Reshaping a minibinder against a bacterial toxin

The starting design is a 64-residue minibinder with two helices and two strands, set against a toxin from Betaproteobacteria. Its first strand pairs with a strand of the toxin, and its helices rest on the surfaces to either side. All structures and outcomes here are computed, not measured.

The target: MSTQDRSPALPGEPSFYTQIAYNIAMKAVFVELPAFARHRADYFDDSAFTRLQVELMKNPEGGDLIRDSGGLRKLRFPDARRGKGKRGGLRVIYYWWDSESQFWLFTVYDKDQADDLSPEQRRTLKGLMKAELEARSRR

The starting binder: MKEKEEAKEFIKKALKALDDSEDYNVYIIIEVKDKVVPLRIDPSKKEYIKGFLKDLLDELEKEE

The two are predicted to dock like this:
């Protein structure tokens, strides 16, 4: 029978909050813009949405840059609800704001049910993104 | 000590993002020891989550 010795010096032991802070490995903020928020439940349950978030956190620049968008990216994501493979049906349009650890989720669509973004849609999303960046940068 | 400063900086960024995103849904995602902990923040929960983050930041600053 071994004697368990709890540390005799408890002063300086990290608080619950400090222990949480020391164990955090990955962290990010996700902001849902209106189009993504309207369509999220059509394509994601909670576990699928968490998997999307983890994939983005592991590789924030993993989505393909969209031409003439000012930095928007398109991520291919499986539609697990429909059994599609990793090249499957979802396209997630997002922006990665590196200095602020933020992902902005602009929209999502199923490539089998919708066309890719038109030039007009790209310009609109670029305008929204720039306006948000300017408002949040505040000098 | 390095992890603590990184956590404080992230918490400050998260609080600013919540202030800047009043009209949007926000998620704050943390991975702790291979577990992802999503804090979903809809409008009804924003003040609660902001309070939690402020308390967390205050406690981390006191333990300097």
């Amino acid at each position: 029978m071994s004697t368990q010795d709890r540390s005799p010096a408890l002063p300086g032991e990290p608080s619950f909050y400090t222990q949480i802070a020391y164990n955090i490995a990955m962290k990010a903020v996700f902001v849902e813009l209106p189009a993504f928020a309207r369509h999220r439940a059509d394509y994601f349950d909670d576990s699928a949405f968490t998997r999307l978030q983890v994939e983005l956190m592991k590789n924030p620049e993993g989505g393909d840059l969209i031409r003439d968008s000012g930095g928007l990216r398109k991520l291919r994501f499986p539609d697990a609800r429909r059994g599609k493979g990793k090249r499957g049906g979802l396209r997630v349009i997002y922006y990665w704001w590196d200095s602020e650890s933020q992902f902005w989720l602009f929209t999502v669509y199923d490539k089998d049910q919708a066309d890719d973004l038109s030039p007009e849609q790209r310009r609109t999303l670029k305008g929204l993104m720039k306006a948000e960046l300017e408002a949040r940068s505040r000098r | 000590m390095k992890e603590k400063e990184e956590a404080k900086e992230f918490i400050k960024k998260a609080l600013k993002a919540l202030d800047d995103s009043e009209d949007y849904n926000v998620y704050i995602i943390i991975e702790v020891k291979d577990k992802v902990v999503p804090l979903r923040i809809d409008p009804s929960k924003k003040e609660y989550i902001k309070g939690f983050l402020k308390d967390l930041l205050d406690e981390l600053e006191k333990e300097e």

Residue names refer to the binder unless identified as the target's. Each mutant is made from, and compared with, the best design so far, called the baseline.

Is predicted binding preserved, improved or reduced by E63→S? Preserved. Near the end of the chain, E63 hydrogen-bonds to the target's T18, while the shorter serine makes no steady contact. That bond appears dispensable, and the baseline stays.

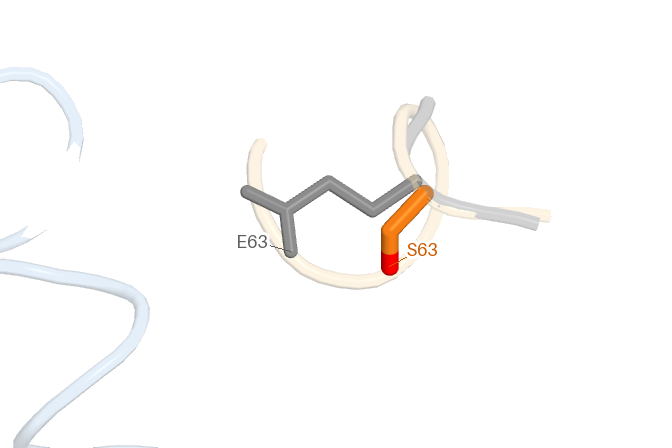
E63→S, with the old binder overlaid on the new pose and no target residue near enough to draw; close-ups show old side chains in gray, new ones in orange and target residues in blue. Throughout, dashed lines are the polar contacts of just the one model drawn; the text follows the consensus of the predictions, so the two can differ.

What does F10→I/I29→M/L56→E do to target engagement? It probably weakens it. In the first helix, F10 covers the target's K27, A28, V29 and S101, whereas isoleucine reaches only the target's M26. M29 keeps the strand paired, but E56 leaves the target's Y17 for A21, and the pose shifts. Shrinking one hydrophobic side chain and charging another could both hurt.

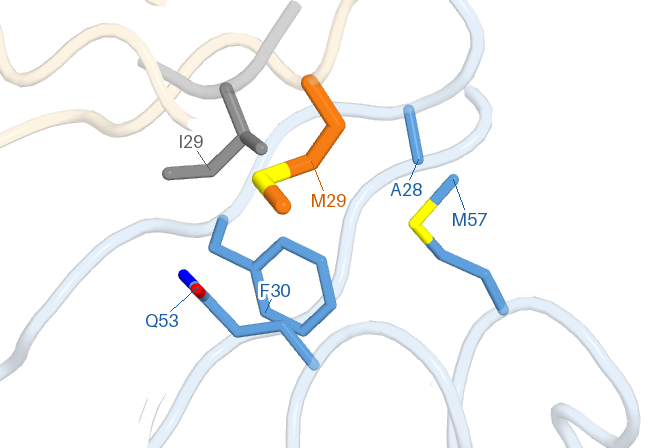
I29→M beside the target's A28, F30, Q53 and M57.

Does E31→Y/K33→D reduce predicted affinity? No, it leaves it about as is. On the first strand, Y31 keeps its backbone bonds and adds contact with the target's V54, which V36 loses. In the following loop, D33 gains a backbone bond to the target's N23. The exchange brings no clear gain, so neither change is kept.

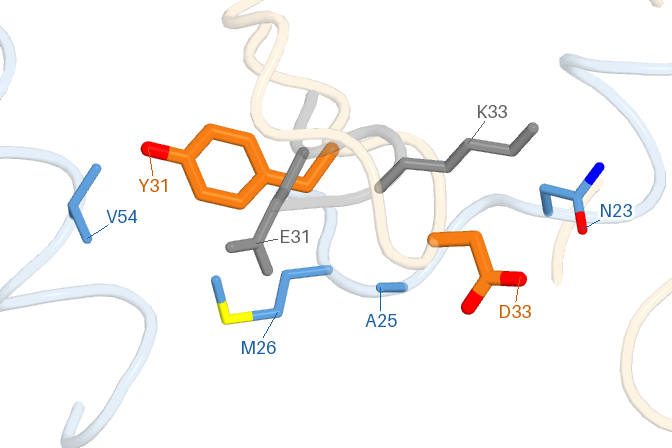
E31→Y/K33→D with the target's N23, A25, M26 and V54.

Is K13→H/D20→Y predicted to bind more strongly than the baseline? No, more weakly. H13 hydrogen-bonds to the target's E100 instead of S99, and Y20 lies against the target's R136 and R139. Both first-helix positions stay engaged, but elsewhere E31 loses a backbone bond while I29 gains one. The contacts offer no clear explanation.

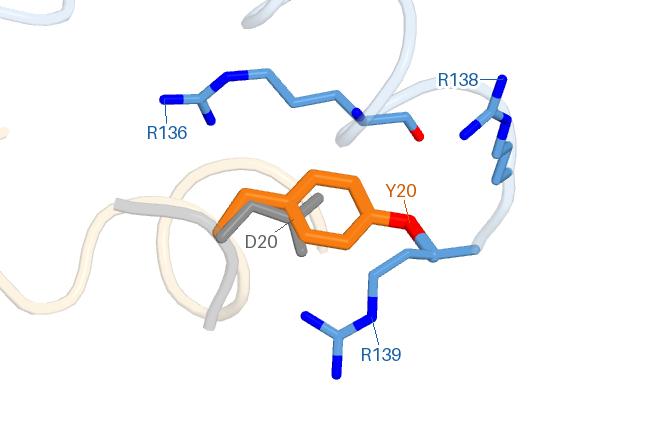
D20→Y near the target's R136, R138 and R139.

A17→G/S21→E/I30→Y: good idea or bad? Bad, as predicted binding drops sharply. E21 trades a hydrogen bond to the target's R136 for a salt bridge with R139, and Y30 extends from the target's I24 to M26. G17 gains a backbone bond to the target's R136, while D20 loses its own. Glycine may loosen the first helix and tyrosine may crowd the strand, but their effects cannot be separated.

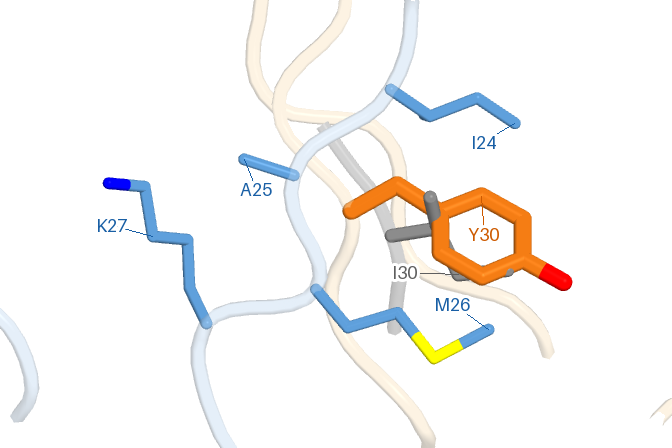
I30→Y among the target's I24, A25, M26 and K27.

Which is predicted to bind more tightly, L56→M or the baseline? The mutant. In the second helix, leucine touches the target's Y17, and methionine reaches the target's I20 as well. Its longer, flexible side chain seems to fit this hydrophobic patch better. M56 joins the baseline.

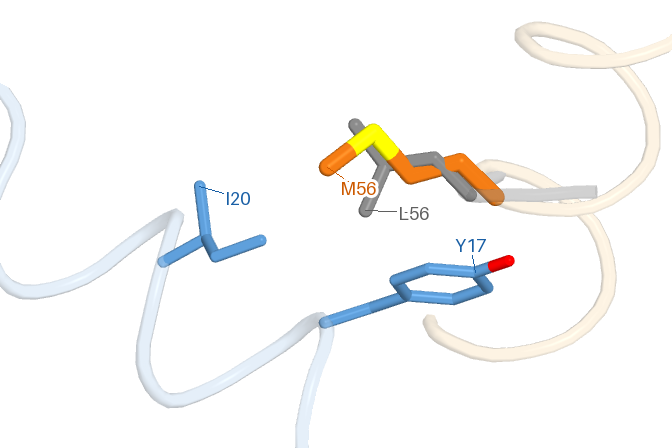
L56→M against the target's Y17 and I20.

Does predicted binding hold, rise or fall with E6→L? It holds. E6, early in the first helix, only grazes the target's K27, and leucine finds no lasting partner. A hydrophobic side chain seems to have little to bury here, and the change is dropped.

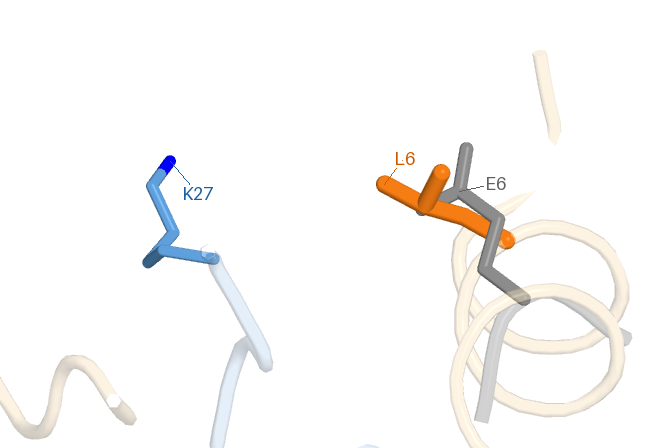
E6→L near the target's K27.

What should we expect from A7→K/K16→R? Probably stronger engagement. Where alanine simply rests on the target's A21, K7 hydrogen-bonds to the backbone of the target's A21 and I24 and leans on Y22. Position 16 swaps a bond to the backbone of the target's R136 for a salt bridge with E100. Either could help anchor the first helix, and both carry forward.

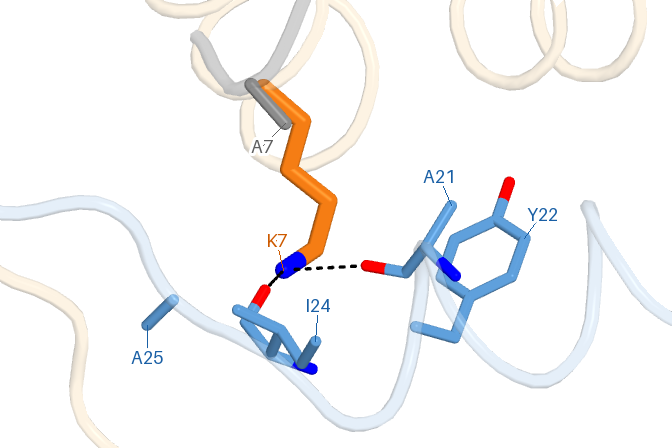
A7→K with the target's A21, Y22, I24 and A25, the old binder overlaid on the new pose.

Does K13→D/N25→D lower modelled affinity? Yes, it does. D13 loses the lysine's hydrogen bond to the target's S101 and sits near the target's E100. In the loop before the first strand, D25 keeps its backbone bond to the target's E32 but loses the side-chain one. Each change puts acid beside acid, so repulsion is a likely cause.

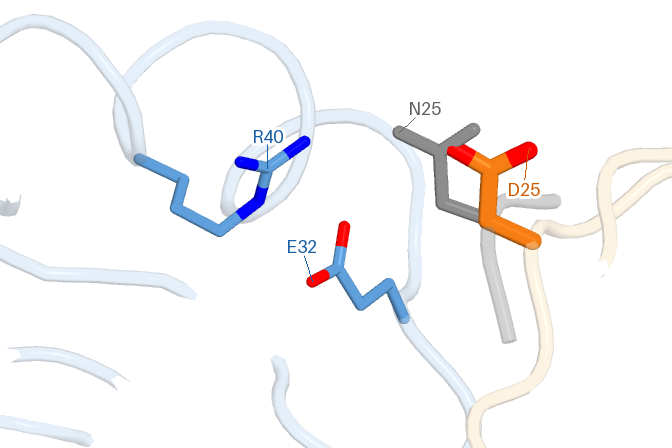
N25→D with the target's E32 and R40.

Is R16→K/R40→D a stronger binder in the model? No, a much weaker one. K16 gives up the salt bridge with the target's E100 and returns to the backbone of the target's R136. On the second strand, D40 removes a like-charge pairing with the target's own R40 but makes no steady contact. The lost bridge may matter, though it may not explain so large a drop.

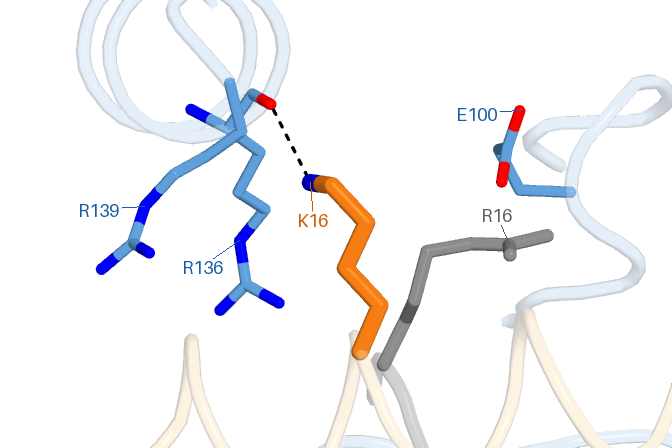
R16→K with the target's E100, R136 and R139.

Is E64→Q a good or bad idea? Neither, really, since predicted binding holds steady. The chain's last residue has no stable contact with the toxin, charged or neutral. The baseline stands.

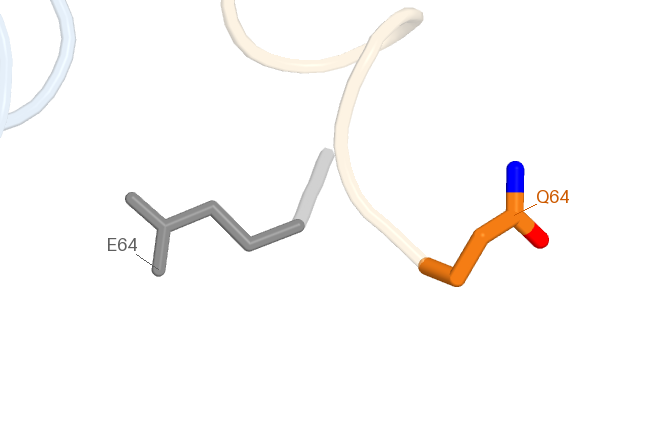
E64→Q, with the old binder overlaid on the new pose and no target residue close enough to draw.

Between D55→G and the baseline, which is expected to bind more tightly? They look equivalent. D55, in the second helix, rests on and hydrogen-bonds to the target's Y17, which glycine hardly reaches. M56 meanwhile picks up the target's M26. The aspartate seems optional, but with nothing gained it stays.

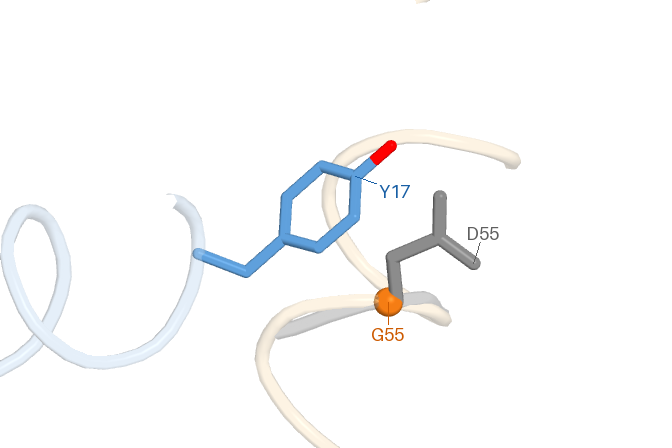
D55→G beside the target's Y17.

Is predicted binding preserved, improved or reduced by R16→K/Y24→D/I29→V? Reduced. K16 again lacks the bridge to the target's E100. D24 gains a salt bridge with the target's R136 but abandons the target's L33, P34 and E132, and V29 loses touch with the target's A28 and Q53. All three side chains are smaller, and the lost contacts plausibly outweigh the new ones.

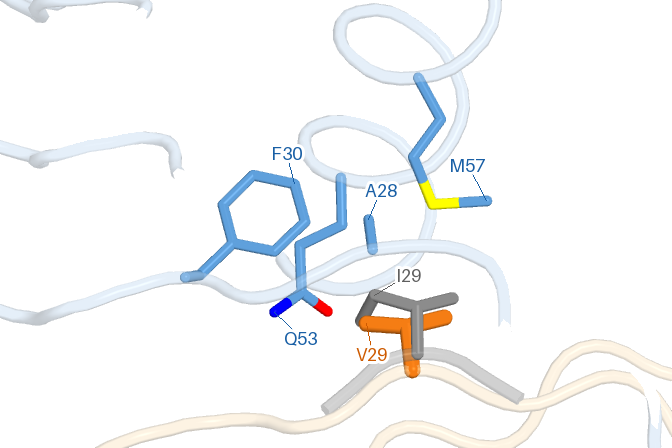
I29→V with the target's A28, F30, Q53 and M57.

How does I11→A/E31→R/M56→L affect engagement? It probably weakens it. A11, in the first helix, all but loses the target's M26. R31 cannot keep glutamate's salt bridge with the target's K27, and L56 lets go of the target's I20. The last loss fits methionine's earlier advantage, but any of the three could contribute.

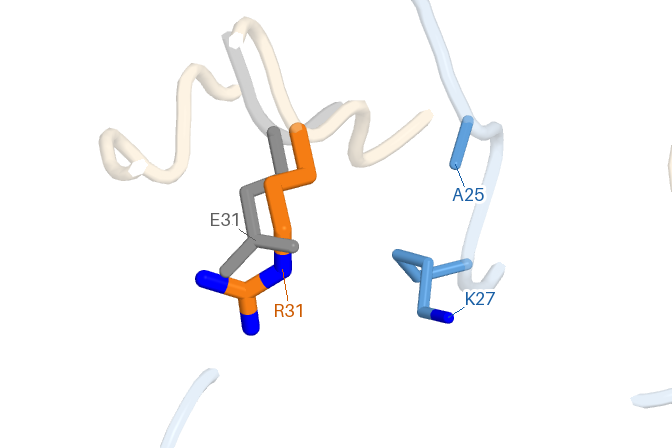
E31→R beside the target's A25 and K27.

Does I29→F reduce predicted affinity? Yes. Phenylalanine keeps the backbone pairing and still touches the target's F30, Q53 and M57, but it loses the target's A28, and P38 comes away from the target's T50. This site seems particular about shape, consistent with the weaker predictions for the mutants containing methionine or valine here.

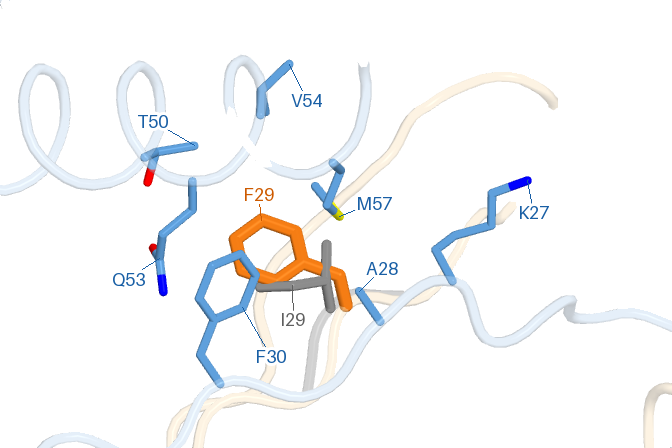
I29→F among the target's K27, A28, F30, Q53 and M57.

Is Y24→R predicted to be a stronger binder? No, an equivalent one. Arginine's long side chain covers the target's V31, L33 and P34 as tyrosine does, which aspartate could not. It forms a salt bridge with the target's E132, perhaps offset by the positive charge of the target's nearby R136. Y24 stays.

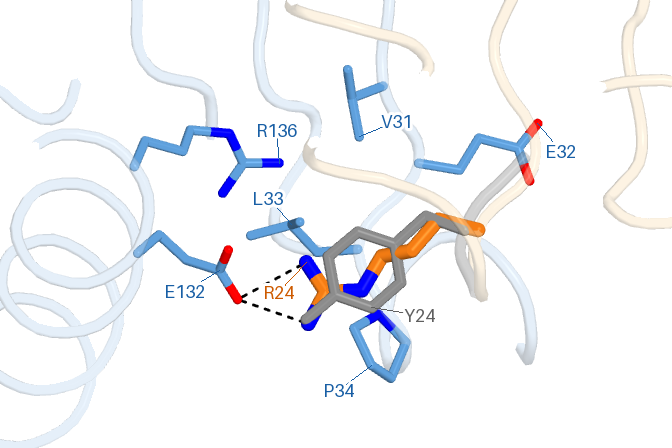
Y24→R with the target's V31, L33, P34, E132 and R136.

Good idea or bad: K2→Q/K8→I/Y27→W? Good, as predicted affinity rises. Positions 2 and 8 make no steady target contact before or after. On the first strand, W27 retains tyrosine's contacts with the target's E32 and F49, adds packing against F30, and hydrogen-bonds to that same E32, as N25's side chain stops doing so. The larger ring is the likeliest contributor, though it is not tested alone. All three changes enter the baseline.

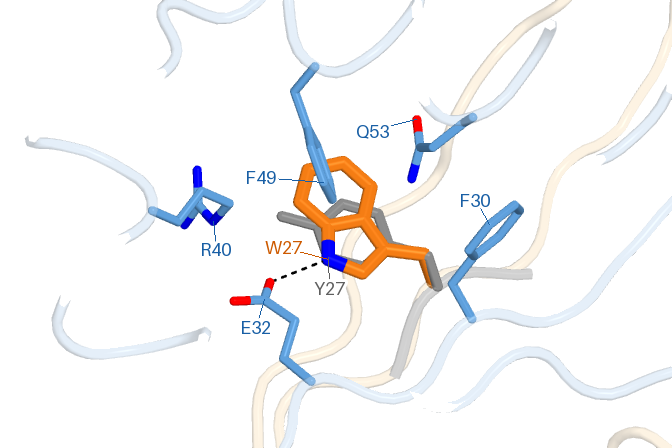
Y27→W with the target's F30, E32, R40, F49 and Q53.

Which does the model favor, E3→S or the baseline? Neither. Position 3 holds no steady contact in either form. Q2 gains contacts with the target's A25 and M26 while E31 loses its bridge to the target's K27, and the baseline is retained.

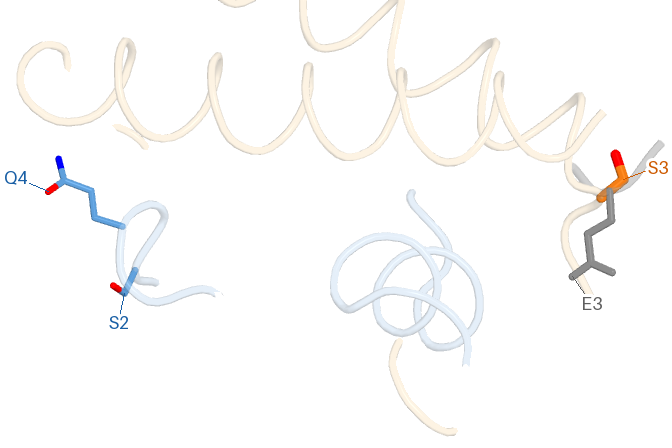
E3→S with the target's S2 and Q4.

The best design overall carries K2→Q/A7→K/K8→I/K16→R/Y27→W/L56→M. It is predicted to bind far better than the start, with a confidently modelled interface.

Its sequence: MQEKEEKIEFIKKALRALDDSEDYNVWIIIEVKDKVVPLRIDPSKKEYIKGFLKDMLDELEKEE

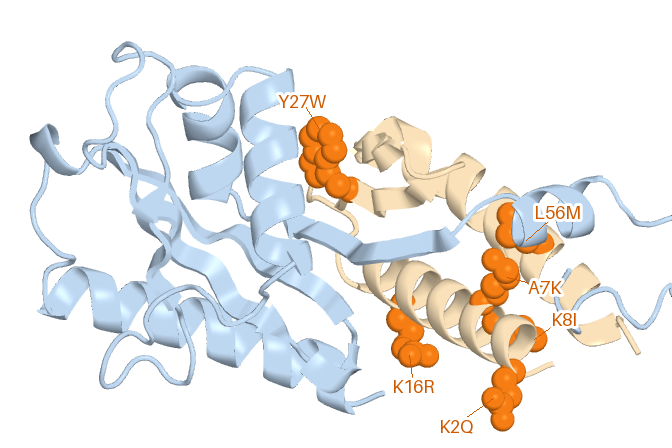
The final complex, with the target in pale blue, the binder in pale orange and side chains that differ from the start as orange spheres.

For this target, the predictions favor a strand paired with the toxin's A25 to E32 stretch, with isoleucine at binder position 29 and a large aromatic at 27 against the target's F30 and F49. They favor hydrophobic cover on both sides: F10 and I11 over the target's strand, and methionine at 56 reaching the target's I20. Position 24 seems to need enough length to span the target's V31 to P34, which tyrosine and arginine both provide.

Along the first helix, the favored designs have lysine at 7 bonding to the target's backbone, and K13 and R16 beside the target's E100, though none is tested in isolation. The predictions argue against replacing I29 and, less certainly because the changes came in groups, against acids facing the target's E32 or E100, smaller side chains at hydrophobic contacts, and glycine at 17. The changes tried at binder positions 3, 6, 55, 63 and 64 make little predicted difference.